Tuning a nanobody against a ChlI/MoxR AAA lid domain

The target was a ChlI/MoxR AAA lid domain-containing protein from Verrucomicrobiales, and the sequence used may be just one domain of it. The site was a mostly helical surface, mixing hydrophobic and charged side chains, together with the loop at the start of the chain.

Target sequence: MKTLIKEVANIRISDELRRYIVALSNATRSIEEVQLSASPRASLSLMKLSQALSLFEGRDFVTPETIQQVAPDVIAHRLVISPEAKFNGLTGRTIVETILEETPVPV

Starting nanobody (VHH): EVQLVESGGGLVQAGGSLRLSCVASGITFNMALAAWYRQPPGNERDWVATIIRDKLFYADSVKGRFTVSRDNAKNTLYLQMNSLEPEDTATYYCWDGLEGIWGQGTLVTVSS

Predicted complex (target, then binder):
């Protein structure tokens, strides 16, 4: 009998989508309002969560939509935002939403 | 150090109920991927239930009888087990999927 851990790891994720995950994490490095950006561990967590959600929704592969759905939950809390940006109403979630809008989505 | 500690196991008669707890230290359960597994005596560890963000998933054998919940204020994952059957006898483990760690397990014995 297979464990769920092994089944999650077997969910396919294309090289193109792997690069997309890294691009989302790296985009935090370009944001002036972010004092501490997402680490490589954020990319790994995003991949794991995307694979797990795909499995439980009955797919054997990850889609761009799944990555976009989980990205705010993974990335937002890993950001350290400047006091000025917080005063202006920016949060980790609003920054990730902007990144998602501005980062080209693989088709 | 990251650690998960299960509690709440014990001996219960068939038809009874138990609630298991899994308390995390060194991490927060406010994410994202956590699960309950069980290992019946002499058998492999089997999946029971998963919480992913706000979504809950259950093995067919426990649907309608078991409920997973999370209390972020207490950093605790719960498994409410109702209508217990002898086949539910196992050591129950909590798993954090983002950190890839297991708890030590708590034994549940369901007598007929």
């Amino acid at each position: 009998m297979k464990t769920l851990i092994k089944e999650v790891a077997n969910i396919r994720i294309s090289d193109e989508l792997r690069r997309y995950i890294v691009a989302l994490s790296n985009a935090t490095r370009s944001i002036e309002e972010v004092q501490l950006s997402a680490s490589p561990r954020a990319s790994l967590s995003l991949m794991k969560l995307s694979q797990a959600l795909s499995l439980f929704e009955g797919r054997d592969f990850v889609t761009p939509e799944t990555i976009q759905q989980v990205a705010p939950d993974v990335i937002a809390h890993r950001l350290v935002i400047s006091p000025e940006a917080k005063f202006n109403g920016l949060t980790g979630r609003t920054i990730v939403e902007t990144i998602l809008e501005e980062t080209p989505v693989p088709v | 150090e990251v650690q998960l500690v299960e509690s709440g196991g014990g001996l219960v008669q068939a038809g009874g109920s138990l609630r298991l707890s899994c308390v995390a230290s060194g991490i927060t359960f406010n994410m994202a991927l956590a699960a309950w597994y069980r290992q019946p005596p002499g058998n492999e560890r089997d999946w029971v239930a998963t919480i992913i963000r706000d979504k809950l998933f259950y093995a067919d054998s426990v649907k309608g009888r078991f409920t997973v919940s999370r209390d972020n204020a207490k950093n605790t994952l719960y498994l409410q087990m109702n209508s217990l059957e002898p086949e539910d006898t196992a050591t129950y483990y909590c798993w954090d999927g983002l950190e890839g760690i297991w708890g030590q397990g708590t034994l549940v014995t369901v007598s007929s």

Every verdict on binding here, like every structure, came from computation rather than experiment.

At the outset, the binder's CDR1 and CDR2 loops lay across target L49, A52, L53 and F56, while binder R53 and K55 formed salt bridges with target D73 and E57, respectively. CDR3 reached target I5, R41, S45 and K48. Each mutant was built on the best design so far and compared with it, and its changes were kept only if it came out ahead.

L56T/G97I/E99R was worth a look, because it was predicted to impair binding severely. Binder E99 in CDR3 had formed a salt bridge with target R41, whereas G97 only grazed target K48 and L56 had no consistent partner. An arginine at 99 would face a like charge, and isoleucine would restrict a backbone that glycine left flexible. Either might have mattered, but the mutant could not be placed reliably on the target, so there were no new contacts to inspect.

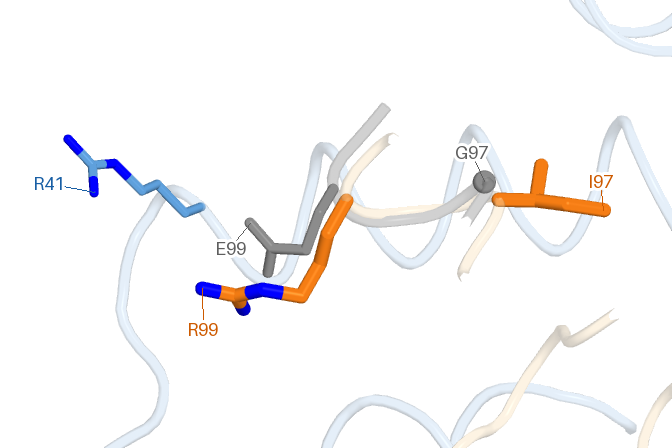
E99R and G97I are shown with target R41, with old side chains in gray, new ones in orange and target residues in blue. Only one of the repeated predictions is pictured each time, with dashes for its possible hydrogen bonds; the discussion ignores those that don't recur across predictions.

As a result of L33T/I52L, predicted affinity decreased sharply. Binder L33 in CDR1 had rested on target A52, and I52 in CDR2 on target A52, L53 and F56. Threonine offers less hydrophobic surface to such a patch, and leucine branches at a different point from isoleucine. No trustworthy complex emerged, and the two effects could not be separated.

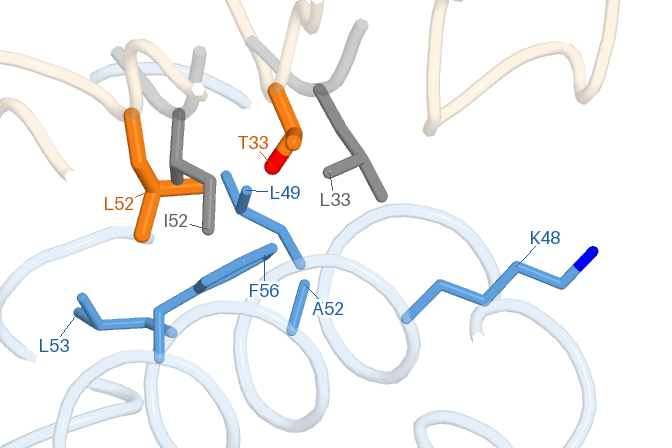
I52L and L33T are shown with target K48, L49, A52, L53 and F56.

Incorporating R53Y/L98I reduced the computed affinity. In CDR2, tyrosine hydrogen-bonded to target D73 and the backbone of target V70, but gave up the arginine's salt bridge and its contact with target L49. In CDR3, L98 had touched target S45 and bonded through its backbone to target K48; I98 bonded to S45 instead and leaned on L49. Neutral hydrogen bonds may have been a poor trade for a charge pair, though the isoleucine could also have contributed.

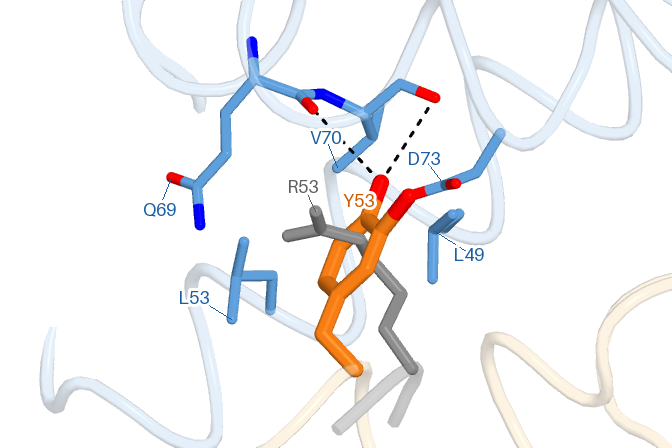
R53Y is shown with target L49, L53, Q69, V70 and D73.

The W95M/G97W mutant looked like an improvement in the predictions. Within CDR3, methionine at 95 kept little of the old tryptophan's contact with target I5, while the new tryptophan at 97 spread over target L4, I5 and V8. Binder N30 and L33 also gained contacts, and R53 and L98 lost some. A large ring in place of glycine plausibly buried more hydrophobic surface, but neither change was tested alone. Both were carried forward.

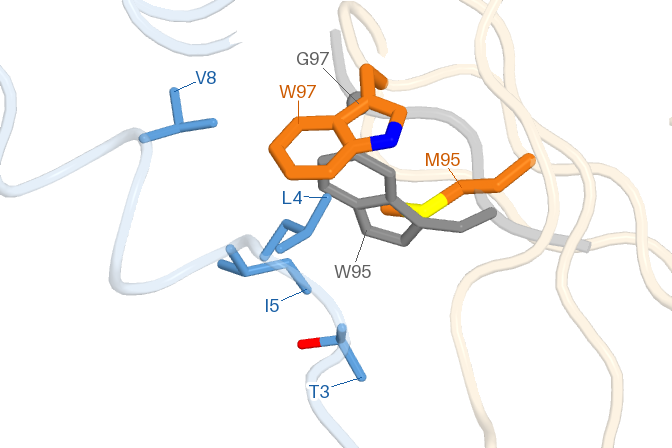
G97W and W95M are shown with target T3, L4, I5 and V8.

The I52Y variant's modelled binding outperformed that of the best design so far. Isoleucine had touched target A52, L53 and F56. Tyrosine kept L53 and extended to target Q69, V70 and D73, hydrogen-bonding to D73 and the Q69 backbone. The binder shifted, bringing its L33 onto target L53 and F56 while its N30 lost contact. A ring tipped with a hydroxyl seemed well suited to this border between hydrophobic and polar surface, and the change was kept.

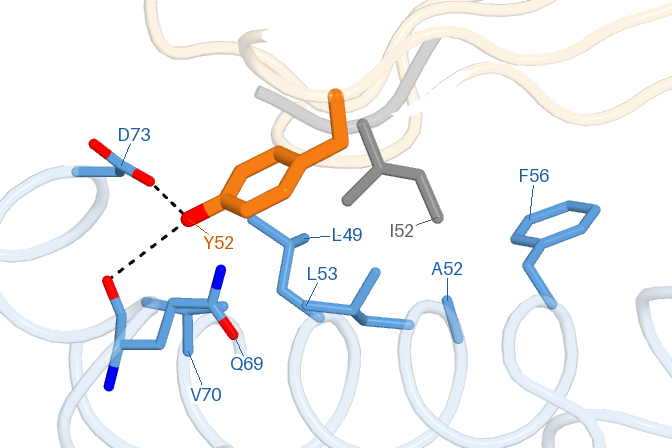
I52Y is shown with target A52, L53, F56, Q69, V70 and D73.

According to the model, Y52K/F57Y/E99S likely diminished binding greatly, leaving no dependable bound arrangement. Lysine removed the ring that had lain against target L53 and V70, and serine removed a charge then paired with target R41 and R78. Binder F57 in CDR2, which had covered target L53, F56 and E57, acquired a hydroxyl. Any of these could have unsettled the interface.

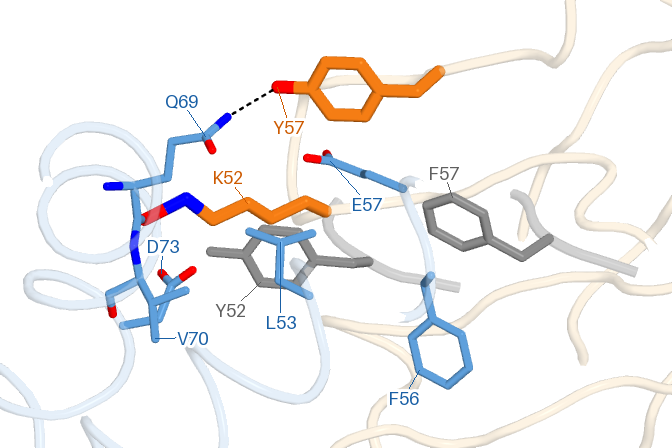
Y52K and F57Y are shown with target L53, F56, E57, Q69, V70 and D73.

N30R/A34V/M95F deserved a look, because it improved predicted binding. In CDR1, N30 had been without a stable partner, and the longer arginine reached target H77. Binder positions 34 and 95 made no lasting target contact before or after, and M31 lost its contact with target D73. The arginine may have helped, or valine and phenylalanine may have steadied the binder itself; the contacts did not settle it. All three changes were carried forward.

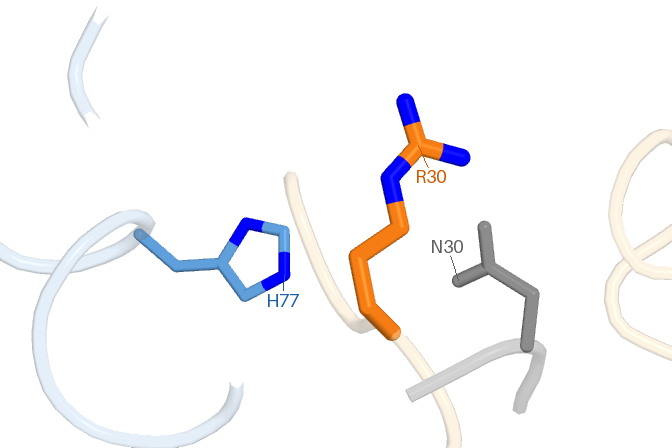
N30R is shown with target H77, with the old binder laid onto the new pose.

With L33G/F57I/E99K, expected affinity fell steeply, and the binder's position became uncertain. Binder L33 had by then spanned target L49, A52, L53 and F56, so glycine probably left a gap in the hydrophobic packing. Isoleucine also removed the aromatic ring beside target F56, and lysine put a positive charge where E99 had brushed target R78.

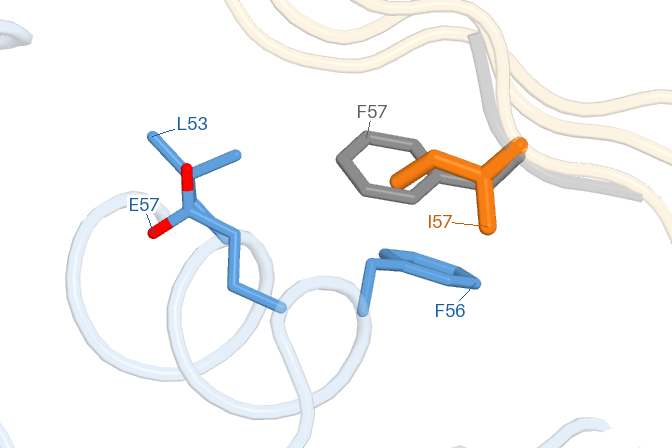
F57I is shown with target L53, F56 and E57, with the mutant laid onto the earlier design's pose.

Incorporating L33I was predicted to reduce affinity. Isoleucine kept target L49, L53 and F56 but lost A52, and a new contact between binder F95 and target I5 did not compensate. Leucine and isoleucine are equal in size and similarly hydrophobic, so this single change pointed to shape: branching next to the backbone apparently fitted the patch less well.

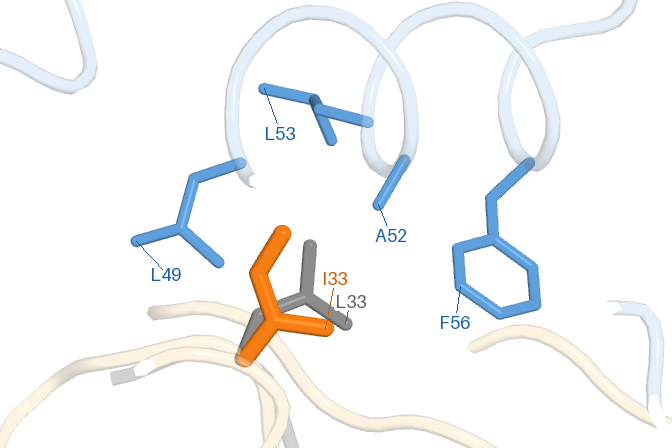
L33I is shown with target L49, A52, L53 and F56.

The R53Y/F57Y/G100D mutant looked like a long step backward in the model. It gained a hydrogen bond from binder Y57 to target E57 and a salt bridge from D100 in CDR3 to target K48. However, position 53 again traded its salt bridge with target D73 for a hydrogen bond, position 57 left target L53, and binder L33, Y52 and K55 each lost contacts. New polar pairs must compete with water, which may be why they failed to offset the losses.

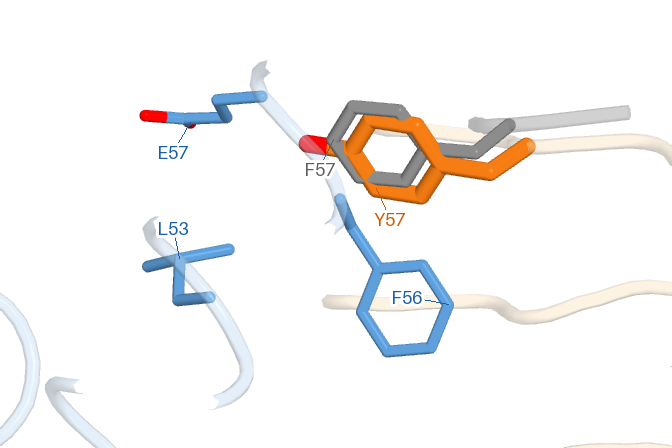
F57Y is shown with target L53, F56 and E57.

The L33Y/R53T variant's computed binding fell far below that of the best design so far. Tyrosine at 33 kept target L49 but left A52, L53 and F56, hydrogen-bonding to target D73 instead. Threonine at 53 scarcely reached that aspartate, and binder Y52 lost its hydrogen bonds. The pair appeared to disturb both the hydrophobic patch and the polar network beside it.

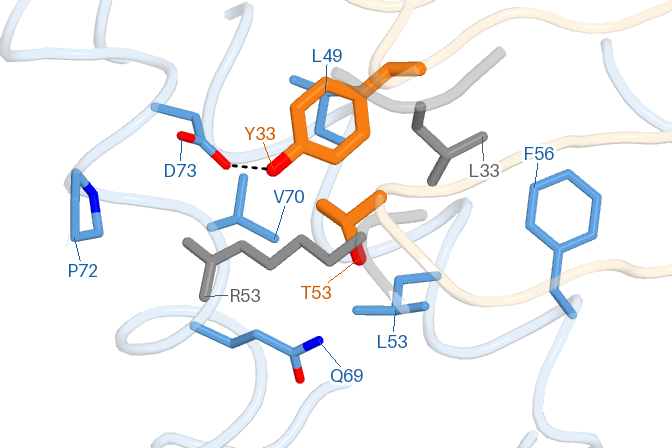
L33Y and R53T are shown with target L49, L53, F56, Q69, V70 and D73.

From what the model said, A32H/L33M/W97E likely weakened binding a great deal. Methionine retained leucine's partners, but histidine in CDR1 lost the alanine's contact with target D73. Binder W97 had covered target L4, I5, V8, A52 and F56, whereas glutamate only skimmed target L49 and F56. Putting a charge in place of that broad hydrophobic ring was the likeliest cause, although it was not isolated.

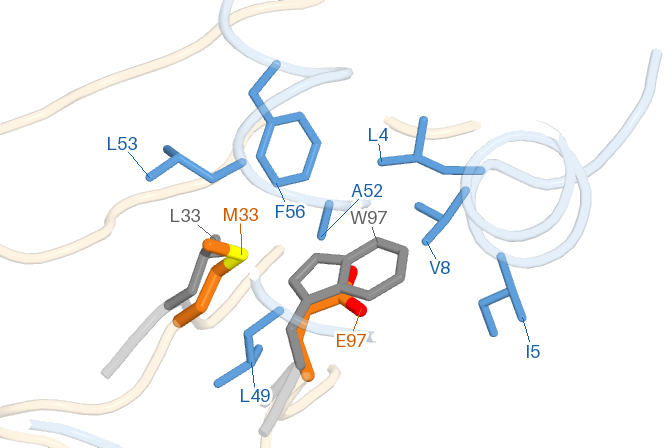
W97E and L33M are shown with target L4, I5, V8, L49, A52, L53 and F56.

L33P/G100S merited a look, because it badly impaired modelled binding. Serine at 100 added a hydrogen bond to target K48, but proline kept only target L49 among leucine's partners, and binder Y52 and K55 lost their bonds to target Q69. Proline's compact ring probably could not fill the same space, and it may also have reshaped CDR1.

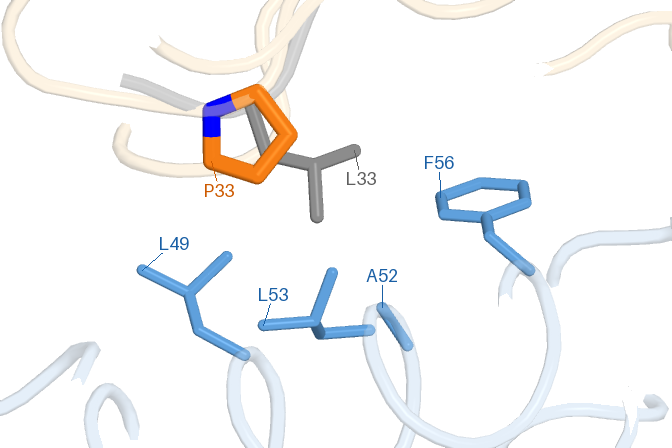
L33P is shown with target L49, A52, L53 and F56.

As a result of R30E/A32V/R53L, computed affinity dropped greatly. Binder position 30 came away from target H77, and position 32 from target D73. Leucine at 53 could supply neither the salt bridge to D73 nor the hydrogen bond to the target's Q69 backbone. Removing two arginines and adding a glutamate plausibly made this face a poorer match for the aspartate.

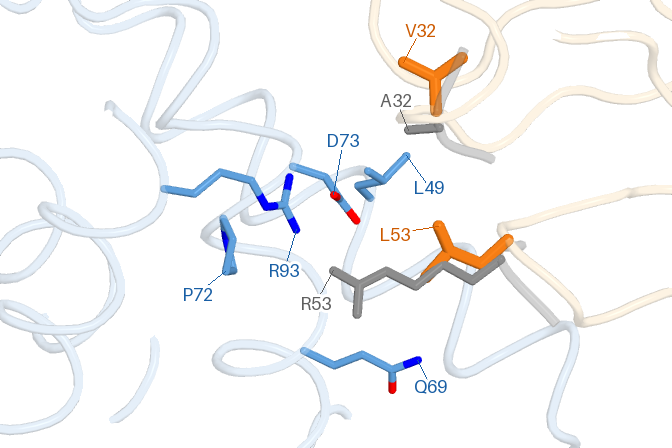
R53L and A32V are shown with target L49, Q69, P72, D73 and R93.

Incorporating Y52S/F57L/L98F cut predicted affinity drastically, and no convincing complex was found. Serine was probably too short to reproduce tyrosine's reach to target Q69 and D73, and leucine lacked the flat ring that had met target F56. Phenylalanine added bulk where binder L98 had sat against target L49 and V74. The share of each remained unknown.

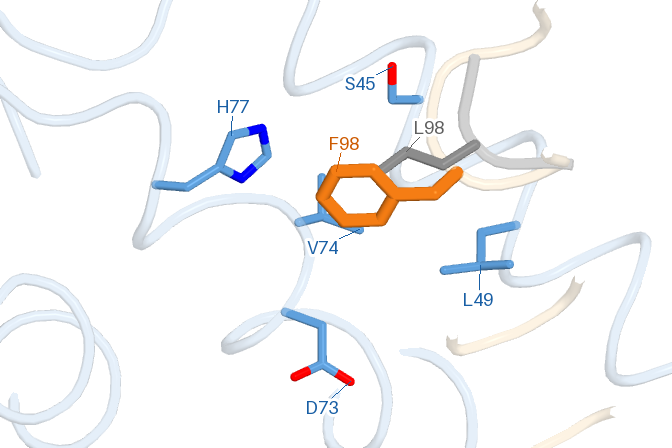
L98F is shown with target S45, L49, D73, V74 and H77.

The L33Y/F57I/G100A mutant looked like a major setback in the predictions. Tyrosine at 33 again bonded to target D73 and left target A52, L53 and F56. Isoleucine at 57 retained only F56, while position 100 stayed out of steady contact. The binder shifted, and its framework W47 moved from target L4 and F56 to T3. Thinner coverage of the hydrophobic patch was a reasonable explanation.

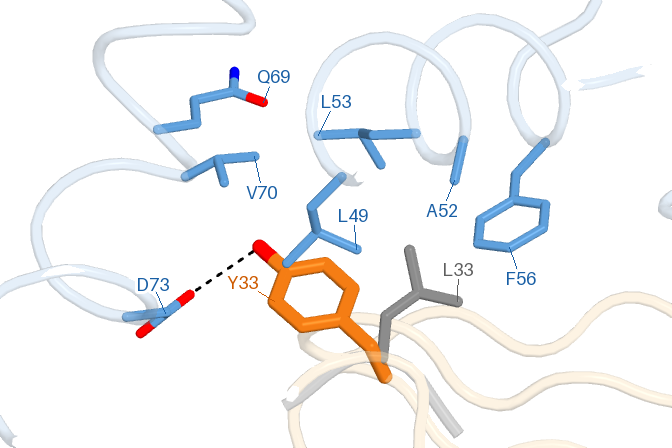
L33Y is shown with target L49, A52, L53, F56, V70 and D73.

The T50M/K55Q variant's predicted binding trailed that of the best design so far by a wide margin. In CDR2, methionine touched target F56 as threonine had, but glutamine lost the lysine's salt bridge with target E57 and its hydrogen bond to target Q69. Binder L33, Y37 and Y52 lost contacts too. The missing charge may have been responsible, or the larger methionine may have crowded its neighbours.

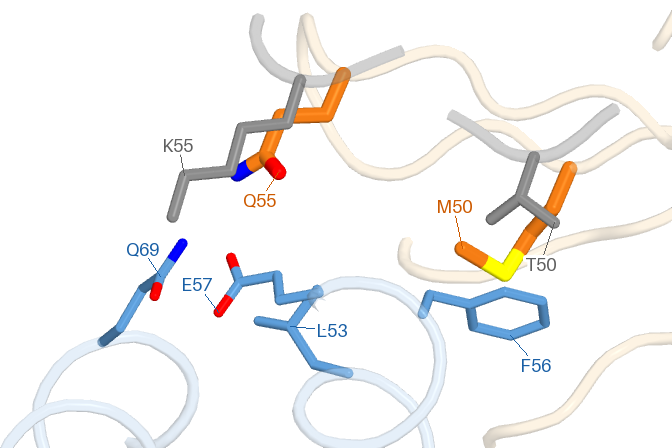
K55Q and T50M are shown with target L53, F56, E57 and Q69.

The best design overall carried N30R/A34V/I52Y/W95F/G97W relative to the start. It was predicted to bind far better than the starting nanobody, with a confidently modelled interface.

Final sequence: EVQLVESGGGLVQAGGSLRLSCVASGITFRMALVAWYRQPPGNERDWVATIYRDKLFYADSVKGRFTVSRDNAKNTLYLQMNSLEPEDTATYYCFDWLEGIWGQGTLVTVSS

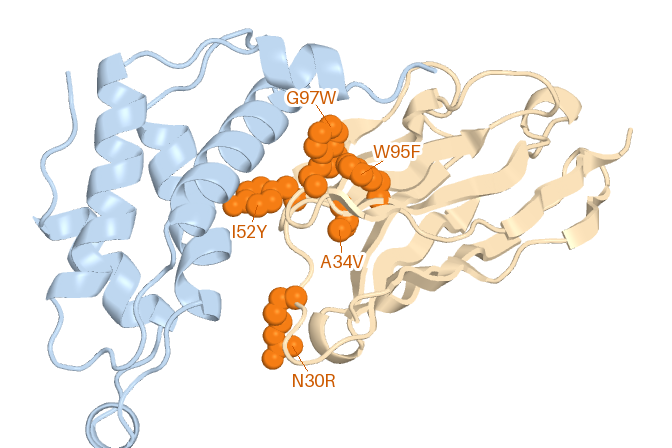
The whole final complex is shown with the target in pale blue, the binder in pale orange and the side chains that differ from the start as orange spheres.

For this target, the predictions favored close hydrophobic coverage of target L49, A52, L53 and F56, extending to L4, I5 and V8. The binder supplied it with leucine at 33, tryptophan at 97 and phenylalanine at 57, supported by W47, T50 and L98, while its framework Y37, E44, R45 and W102 held the target's first few residues. Single changes gave the clearest evidence: tyrosine beat isoleucine at binder 52, combining packing with hydrogen bonds to target Q69 and D73, and leucine beat isoleucine at binder 33.

Around that patch, the predictions favored long, positive binder side chains: R53 for target D73, K55 for target E57, and possibly R30 against target H77, with a small alanine retained at binder 32. These preferences rested on combined changes and were less certain. The things to avoid appeared to be shrinking or reshaping the binder's L33, removing its rings at 52, 57 or 97, neutralizing 53 or 55, and giving up established packing for a new polar contact at the edge.